# Fitting a nanobody to hemerythrin

The target is hemerythrin from Chaetopterus variopedatus, possibly a single domain of it. Its largely helical site mixes greasy side chains, including tryptophans, with charged and polar ones. A binder has to cover the former without stripping water from the latter and leaving them unpartnered.

Target sequence: MSMTPVNNTYGVPEPFIWNDSFAVFYENLDNEHKQLFQAVFALANENSEGSIKNLLDVTVNHFNDEEGMMVKNNYASYKDHKKMHDNFVAVLKSLKTSDVNEKILNWAKDWLVEHIKTTDFKYKGLLG

Starting nanobody: QVQLQESGGGLVQAGGSLRLSCAASGSIGGITNYGWYRQAPGKQREFVAISFRRGSFDAGSVKGRFTISRDNAKNTVYLQMNSLEPEDTAVYYCNVDRGSDVYWGQGTQVTVSA

This is the structural model for those sequences.
């Protein structure tokens, strides 16, 4: 095993489609994660203003719902978790169709996989 | 643990240039993405640029004027800022964000006078 820390310690599915290994076992959040995967997949296949807007909208809706559950349940890491969400959204808000390429798509995929399987998995069983 | 230290800020006249540096230390081996963000007084922190392992992406508001680059041997990321405008006045922060952890520097002030 490499002693060097690496970004994304989990495999990125190809095609980029949600599967049961990503489950956090809250139906609403798992469905929203599926919508995130679908939105990234759609942007990868059709680079349009509509696809970018949809990805942003799905992401903001999911993060708001997830954060709301954390607040309701007094989740200890809420503030640190929200900081990660805000950073990701800030990048998405800056995207135009001329910016979309393989490199930014791979960044988004890597981020989502790592975030779900490391950071989101920490809240399993703790959000009611 | 990752520590980030920004430098290179200062006072500059409109139209001028500055180069910011962000030196990373600690557990920084492997693949990292570096970002630059800025926060003007009374505003929310906004995205400026991100450097991937290969390639980069700049926000539209700075596109063509700012260039992010990195020196992996020195674990340092740079923000070259050209054609500065008073609206670029802000504290500039670098970060590392990979979905699992976010690390921020303390920030460096850039002030652009008319």
């Amino acid at each position: 095993m490499s002693m060097t820390p690496v970004n994304n310690t989990y495999g990125v599915p190809e095609p980029f489609i949600w599967n049961d290994s990503f489950a956090v076992f809250y139906e609403n959040l798992d469905n929203e994660h599926k919508q995130l995967f679908q939105a990234v997949f759609a942007l990868a296949n059709e680079n349009s203003e509509g696809s970018i807007k949809n990805l942003l909208d799905v992401t903001v809706n999911h993060f708001n719902d997830e954060e709301g559950m954390m607040v309701k349940n007094n989740y200890a890491s809420y503030k640190d978790h929200k900081k990660m969400h805000d950073n990701f959204v800030a990048v998405l808000k800056s995207l135009k169709t001329s910016d979309v390429n393989e490199k930014i798509l791979n960044w988004a995929k890597d981020w989502l996989v790592e975030h779900i399987k490391t950071t989101d998995f920490k809240y399993k069983g703790l959000l009611g | 643990q990752v520590q980030l230290q920004e430098s290179g800020g200062g006072l500059v006249q409109a139209g001028g240039s500055l180069r910011l540096s962000c030196a990373a230390s600690g557990s920084i081996g492997g693949i990292t993405n570096y970002g630059w963000y800025r926060q003007a007084p009374g505003k929310q922190r906004e995205f400026v640029a991100i450097s991937f392992r290969r390639g980069s992406f700049d926000a539209g508001s700075v596109k063509g004027r700012f260039t992010i680059s990195r020196d992996n041997a020195k674990n340092t990321v740079y923000l070259q800022m050209n054609s500065l405008e008073p609206e670029d006045t802000a504290v500039y922060y670098c970060n590392v964000d990979r979905g699992s952890d976010v690390y921020w520097g303390q920030g460096t002030q850039v002030t652009v006078s008319a």

All structures and changes in binding come from a computer model's assessment of predicted interfaces, not from experiment. Numbering runs sequentially along each chain instead of following an antibody scheme. Each round makes substitutions in the template, the best nanobody so far, and they are carried forward only if predicted binding improves.

## Round 1: Phe52Tyr + Gly55Glu + Phe57Glu + Asp101His

Problem: Phe52 packs against target Lys103, Ile104 and Trp107, and Phe57 against Val91, Ser94, Leu95, Asp99 and Ile104. Gly55 grazes target Lys103, and Asp101 grazes Met84. What do these four substitutions do?

Solution: They are predicted to weaken binding greatly, leaving no reliable pose. Glu57 would put negative charge beside greasy residues and target Asp99, a plausible but unisolated cause.

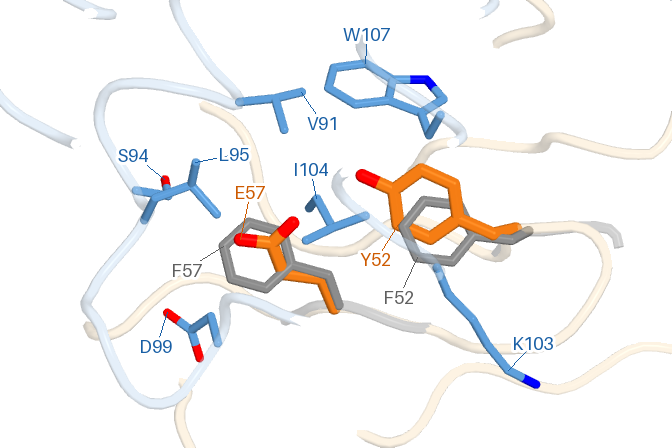
Phe57Glu and Phe52Tyr overlaid on the template pose near target Leu95, Asp99 and Trp107, with old side chains gray, new ones orange and target residues blue. Throughout, dashed lines are the polar contacts of just the one model drawn; the description keeps to bonds found in a majority of the models.

## Round 2: Arg54Gly + Gly99Arg

Problem: Arg54 makes a backbone hydrogen bond to target Lys103, as Gly99 does to His115 and Thr119. What happens when they swap identities?

Solution: The swap is predicted to strengthen binding and becomes the template. In a shifted pose, Arg99 forms a salt bridge with target Glu114 and hydrogen bonds to Asn7 and Thr9, while Gly54 only brushes Lys103. Binder Ala24 and Ile31 reach the target's N-terminal segment. The charge pair probably helps, though neither substitution is tested alone.

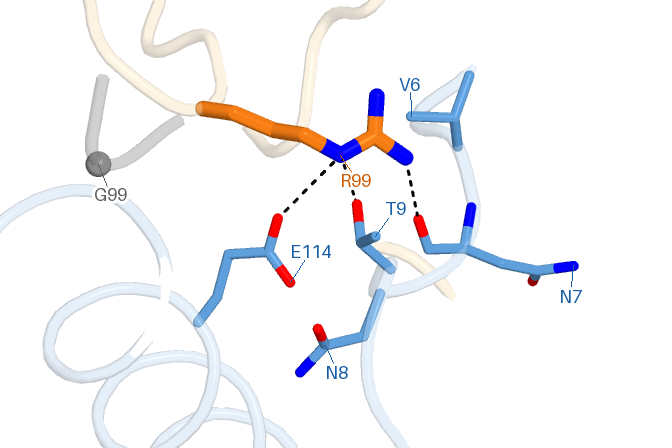
Gly99Arg near target Asn7, Thr9 and Glu114, with the old binder overlaid on the new pose.

## Round 3: Asp101Glu

Problem: Asp101 has only slight contact with target Met84. Does a longer acid matter?

Solution: It is predicted to weaken binding. Glu101 still just grazes Met84, but the pose moves, and binder Ala24 and Ile31 release the N-terminal segment. The local contact does not explain this.

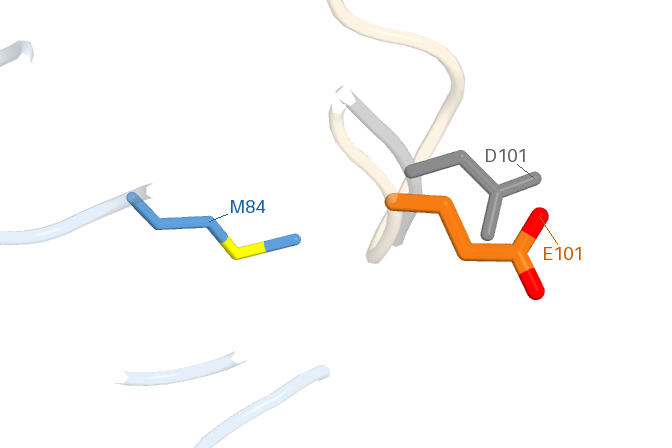
Asp101Glu beside target Met84.

## Round 4: Phe57His

Problem: Phe57 now rests on target Val91, Leu95, Asp99 and Ile104. How does a smaller, polar ring fare?

Solution: Here histidine is predicted to weaken binding. It hydrogen bonds to target Ser94 but leaves Val91, and binder Asn72 loses target Ser2. The new bond may not repay the lost packing.

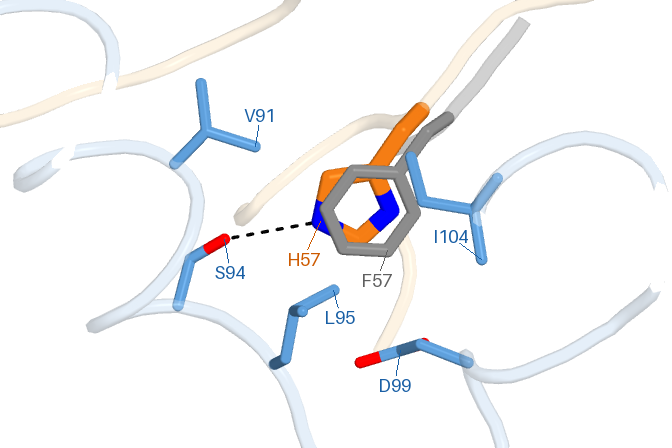
Phe57His among target Val91, Ser94, Leu95, Asp99 and Ile104.

## Round 5: Ile50Ser + Arg53Tyr + Ser100Leu + Asp101Ile

Problem: Ile50 packs against target Trp107, Arg53 lies along Pro5 to Asn7, Ser100 hydrogen bonds to Lys122, and Asp101 grazes Met84. What follows from redistributing polar and greasy groups?

Solution: The set is predicted to weaken binding sharply, and no dependable pose emerges. Ser50 would cover less of Trp107, and leucine lacks Ser100's hydroxyl; either might contribute.

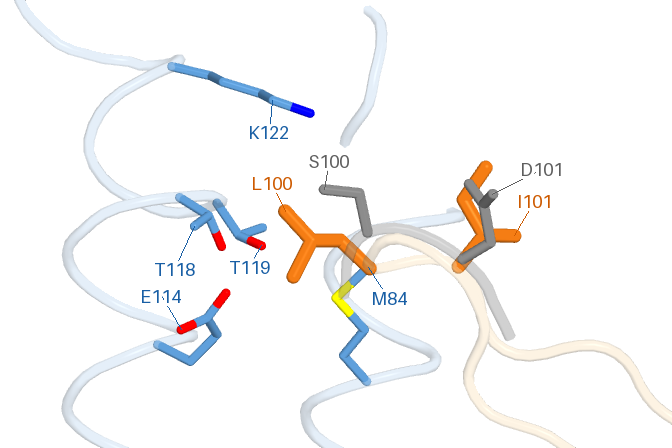
Ser100Leu and Asp101Ile overlaid on the template pose near target Met84, Thr118 and Lys122.

## Round 6: Thr32Val + Phe52His + Phe57Leu + Ser100Asp

Problem: Thr32 brushes target Pro5, the two phenylalanines flank Ile104, and Ser100 bonds to Lys122. How does replacing all four turn out?

Solution: Together they are predicted to weaken binding severely, with no credible pose. Losing both phenyl rings may outweigh any attraction between Asp100 and target Lys122.

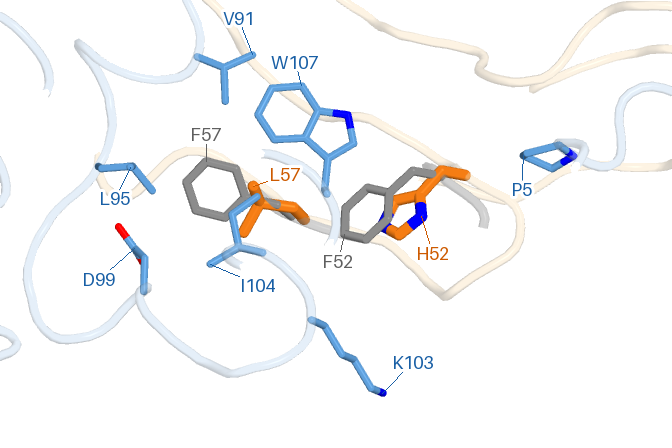
Phe57Leu and Phe52His overlaid on the template pose near target Leu95, Ile104 and Trp107.

## Round 7: Phe52Trp

Problem: Phe52 sits against target Lys103, Ile104 and Trp107. What does a larger ring do?

Solution: Predicted binding is essentially unchanged, so Phe52 stays. Tryptophan touches the same residues, suggesting room for extra bulk but little reward.

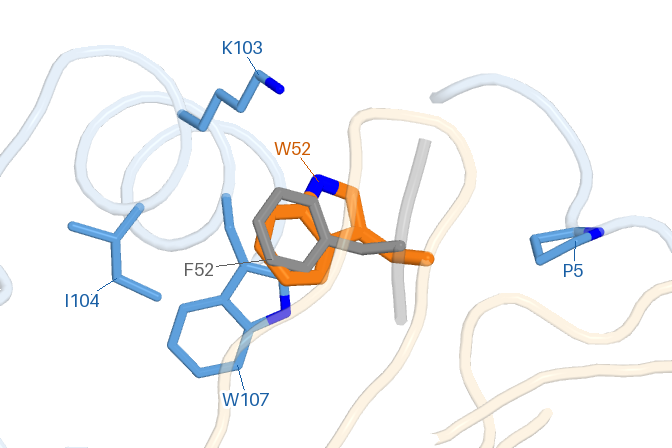
Phe52Trp beside target Lys103, Ile104 and Trp107.

## Round 8: Gly55Ser

Problem: Gly55, in the CDR2 loop, only skims target Lys103. What does a small side chain change?

Solution: Serine is predicted to weaken binding greatly, and the model finds no trustworthy pose. So slight a contact cannot explain this; the loop may need backbone angles that favor glycine.

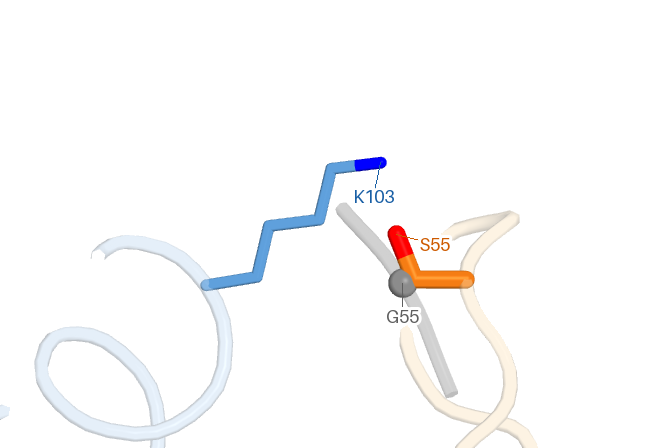
Gly55Ser overlaid on the template pose near target Lys103.

## Round 9: Gly30Leu + Tyr34Arg + Phe52Tyr + Phe57Ala

Problem: Gly30 grazes target Val6, Tyr34 packs against Pro5, and Phe52 and Phe57 cover the patch around Ile104. What comes of altering both loops?

Solution: The combination is predicted to weaken binding markedly, leaving the pose uncertain. Ala57 would uncover greasy surface, but blame cannot be assigned to one substitution.

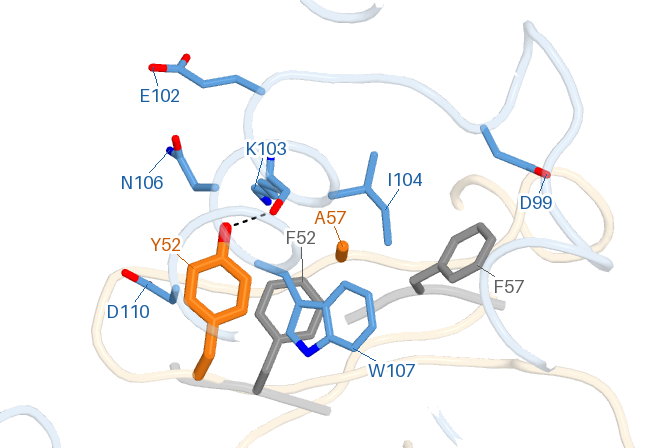
Phe52Tyr and Phe57Ala near target Asp99, Lys103, Ile104 and Trp107.

## Round 10: Ile28Leu + Phe52Ile

Problem: Ile28 brushes target Ser2 and Met3, while Phe52 meets Lys103, Ile104 and Trp107. Are these greasy side chains interchangeable with others?

Solution: The pair is predicted to weaken binding substantially, without a reliable pose. Branched isoleucine may pack against Trp107 less well than a flat ring, though Leu28 could also be responsible.

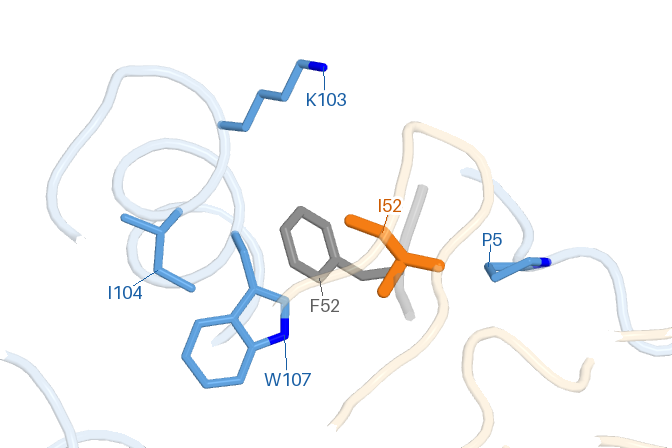
Phe52Ile overlaid on the template pose near target Lys103, Ile104 and Trp107.

## Round 11: Ile28Thr

Problem: Ile28 makes only glancing contact with target Ser2 and Met3. What about a smaller, polar residue?

Solution: This is predicted to weaken binding greatly. Thr28 has no lasting target contact, the pose shifts, and binder Ala24 and Ile31 lose the N-terminal segment. Isoleucine may help shape CDR1.

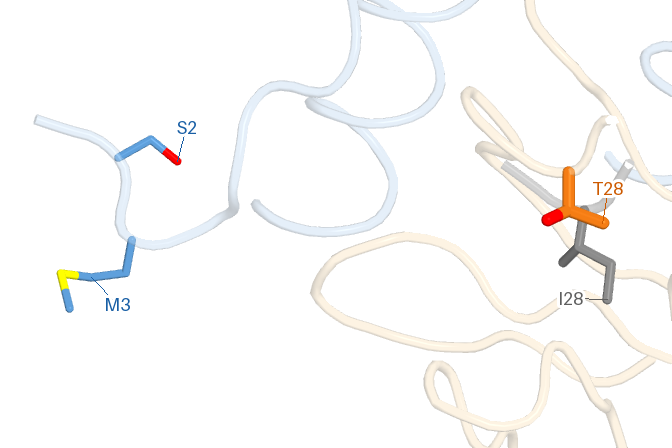
Ile28Thr near target Ser2 and Met3.

## Round 12: Ile31Tyr + Ile50Gln + Ser100Gly + Asp101Gly

Problem: Ile31 packs against target Met3 and pairs backbones with Val6. Ile50 meets target Trp107, Ser100 bonds to Lys122, and Asp101 grazes Met84. How does this set fare?

Solution: It is predicted to weaken binding drastically, and no convincing pose remains. Polar Gln50 may suit Trp107 poorly, and two more glycines could loosen CDR3.

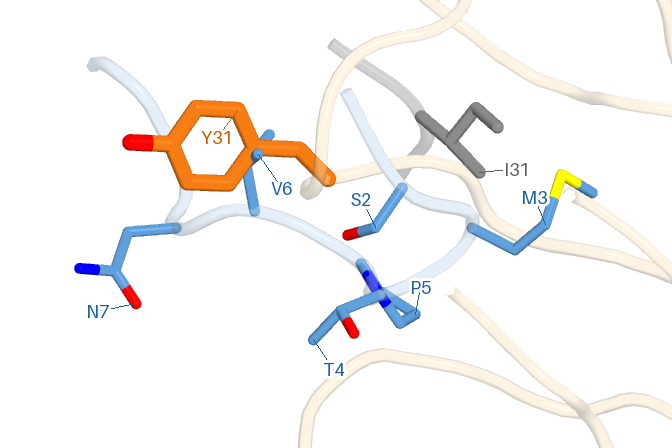
Ile31Tyr overlaid on the template pose near target Met3, Pro5 and Val6.

## Round 13: Gly54Val

Problem: Gly54 lightly touches target Lys103. What does valine do here?

Solution: Valine is predicted to weaken binding strongly, with no settled pose. Since the starting design accommodates arginine here, branching next to the backbone is a likelier obstacle than size alone.

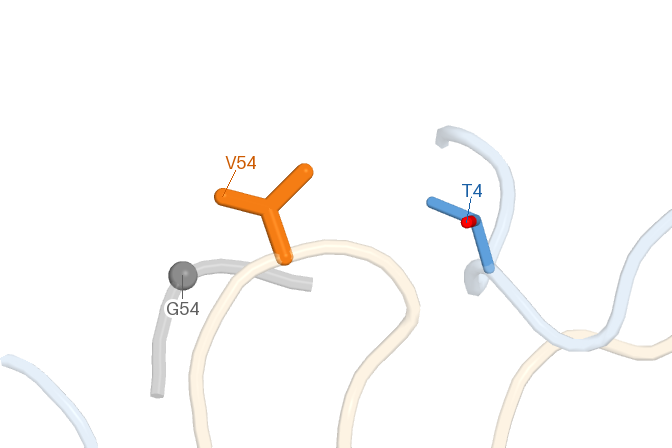
Gly54Val overlaid on the template pose near target Thr4.

## Round 14: Gly29Ser + Asn33Asp + Asp97Leu + Val102Leu

Problem: Gly29 has no stable target contact, Asn33 grazes target Trp107, Asp97 hydrogen bonds to Asn87, and Val102 packs against Met84. What is the combined effect?

Solution: The four are predicted to strengthen binding and enter the template. Asp33 hydrogen bonds to target Trp107, and Leu102 spans Lys83, Met84 and Asn87. Leu97 skims target Met84 and Trp111, while Ser29 stays clear. The new bond and broader packing may outweigh the Ala24 and Ile31 contacts, which disappear, but credit belongs to the group.

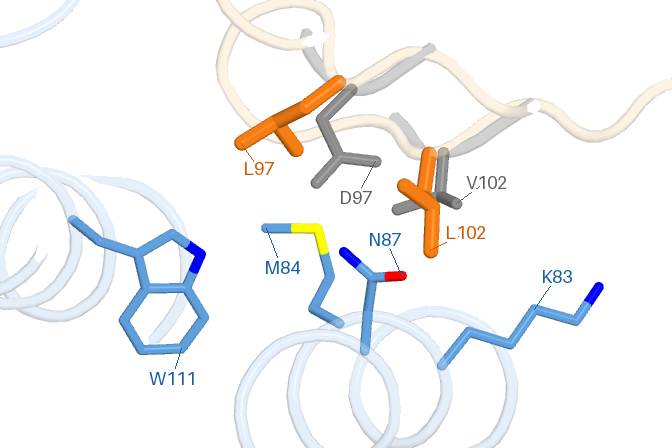
Val102Leu and Asp97Leu near target Lys83, Met84, Asn87 and Trp111.

## Round 15: Thr32Asp + Ile50Lys + Phe52Leu + Ala59Thr

Problem: Thr32 now packs against target Asn7, Ile50 and Phe52 share Trp107, and Ala59 grazes Ser94. What results from these changes?

Solution: They are predicted to weaken binding heavily, giving no dependable pose. Burying the charge of Lys50 while removing the neighboring ring is one possible cause.

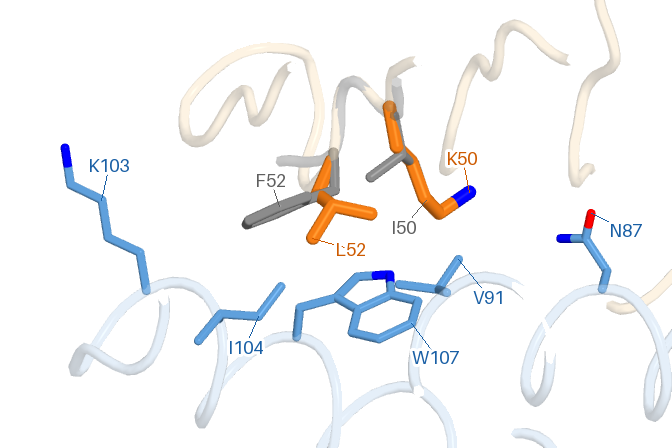
Phe52Leu and Ile50Lys overlaid on the template pose near target Val91, Ile104 and Trp107.

## Round 16: Phe57His

Problem: In the current template, Phe57 touches target Val91, Ser94, Leu95, Asp99 and Ile104. How does histidine fare in this setting?

Solution: This time it is predicted to strengthen binding and is kept. His57 again hydrogen bonds to target Ser94 and packs against Leu95 and Asp99, while binder Tyr37 gains Ala90 and Leu102 loses Met84. The round 14 substitutions may position the ring more favorably, though contacts do not fully explain the reversal.

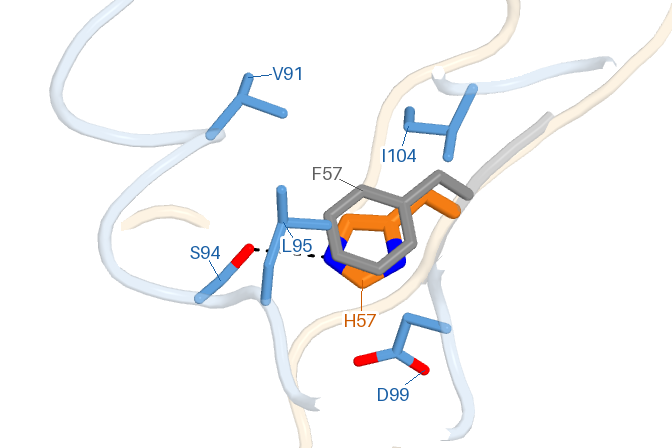
Phe57His beside target Ser94, Leu95 and Asp99.

## Round 17: Asp58Glu

Problem: Asp58 makes no persistent target contact. Does lengthening it matter?

Solution: Glutamate is predicted to strengthen binding and joins the template. It makes no steady contact either, so the interface offers no explanation.

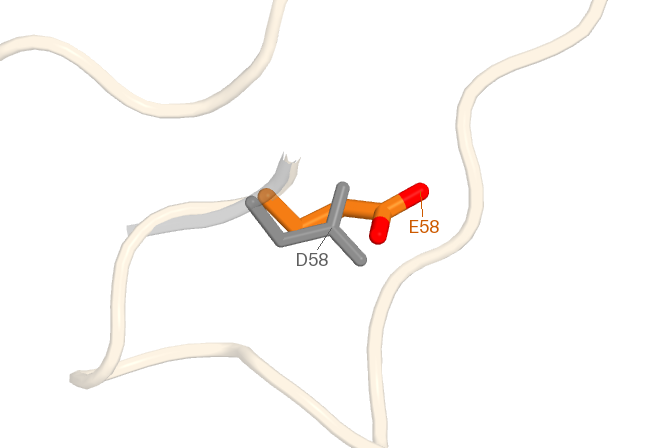
Asp58Glu, with no target residue close enough to draw.

## Round 18: Arg53Tyr + Leu102Ser

Problem: Arg53 now lacks a steady target contact, and Leu102 packs against target Lys83 and Asn87. What does this pair do?

Solution: It is predicted to weaken binding. Tyr53 reaches target Asn7, but Ser102 merely grazes Met84 and Asn87, and binder Tyr37 loses its hydrogen bond to Asn87. The smaller side chain plausibly costs more than the ring adds.

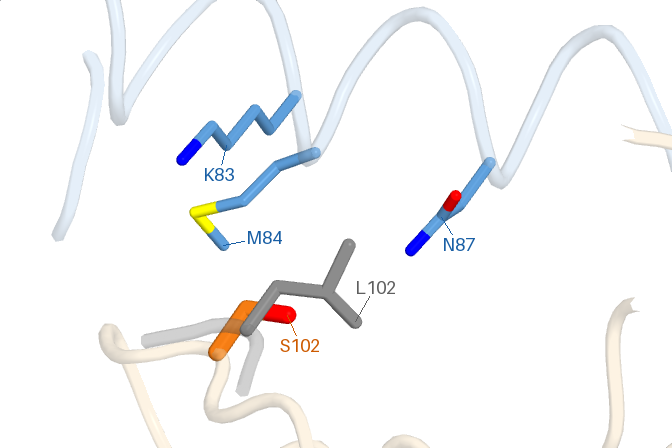
Leu102Ser near target Lys83, Met84 and Asn87.

## What this target wants

The best design is the round 17 template, carrying Gly29Ser + Asn33Asp + Arg54Gly + Phe57His + Asp58Glu + Asp97Leu + Gly99Arg + Val102Leu. Its interface is confidently modelled, and it is predicted to bind far more strongly than the start.

Final nanobody: QVQLQESGGGLVQAGGSLRLSCAASGSISGITDYGWYRQAPGKQREFVAISFRGGSHEAGSVKGRFTISRDNAKNTVYLQMNSLEPEDTAVYYCNVLRRSDLYWGQGTQVTVSA

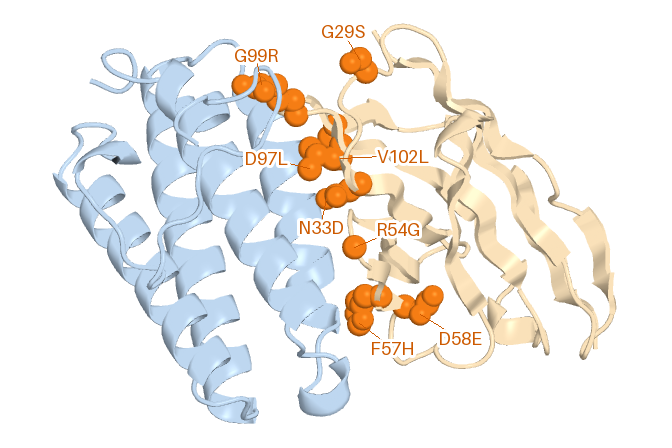
The final complex, with the target pale blue, the binder pale orange and side chains that differ from the start as orange spheres.

The predictions favor a greasy core: binder Phe47 on target Ala90, Val91 and Ser94, Ile50 on Val91 and Trp107, and phenylalanine or tryptophan at 52 against Lys103, Ile104 and Trp107. Binder Leu102 extends the packing to target Lys83 and Asn87.

Around it they favor matched polar partners. Binder Arg99 and Lys63 form salt bridges with target Glu114 and Asp99, respectively. Hydrogen bonds join binder Asp33 to target Trp107, Tyr37 and Asn95 to Asn87, and Ser100 to Thr118 and Thr119. Histidine at 57, bonding to target Ser94, is favored only in the later template.

They disfavor Thr28, Val54, Ser55 and Glu101 in the binder, although the residues these replace hardly touch the target. Polar residues at 50, non-aromatic ones at 52 and serine at 102 also look best avoided, though that evidence comes only from combined substitutions.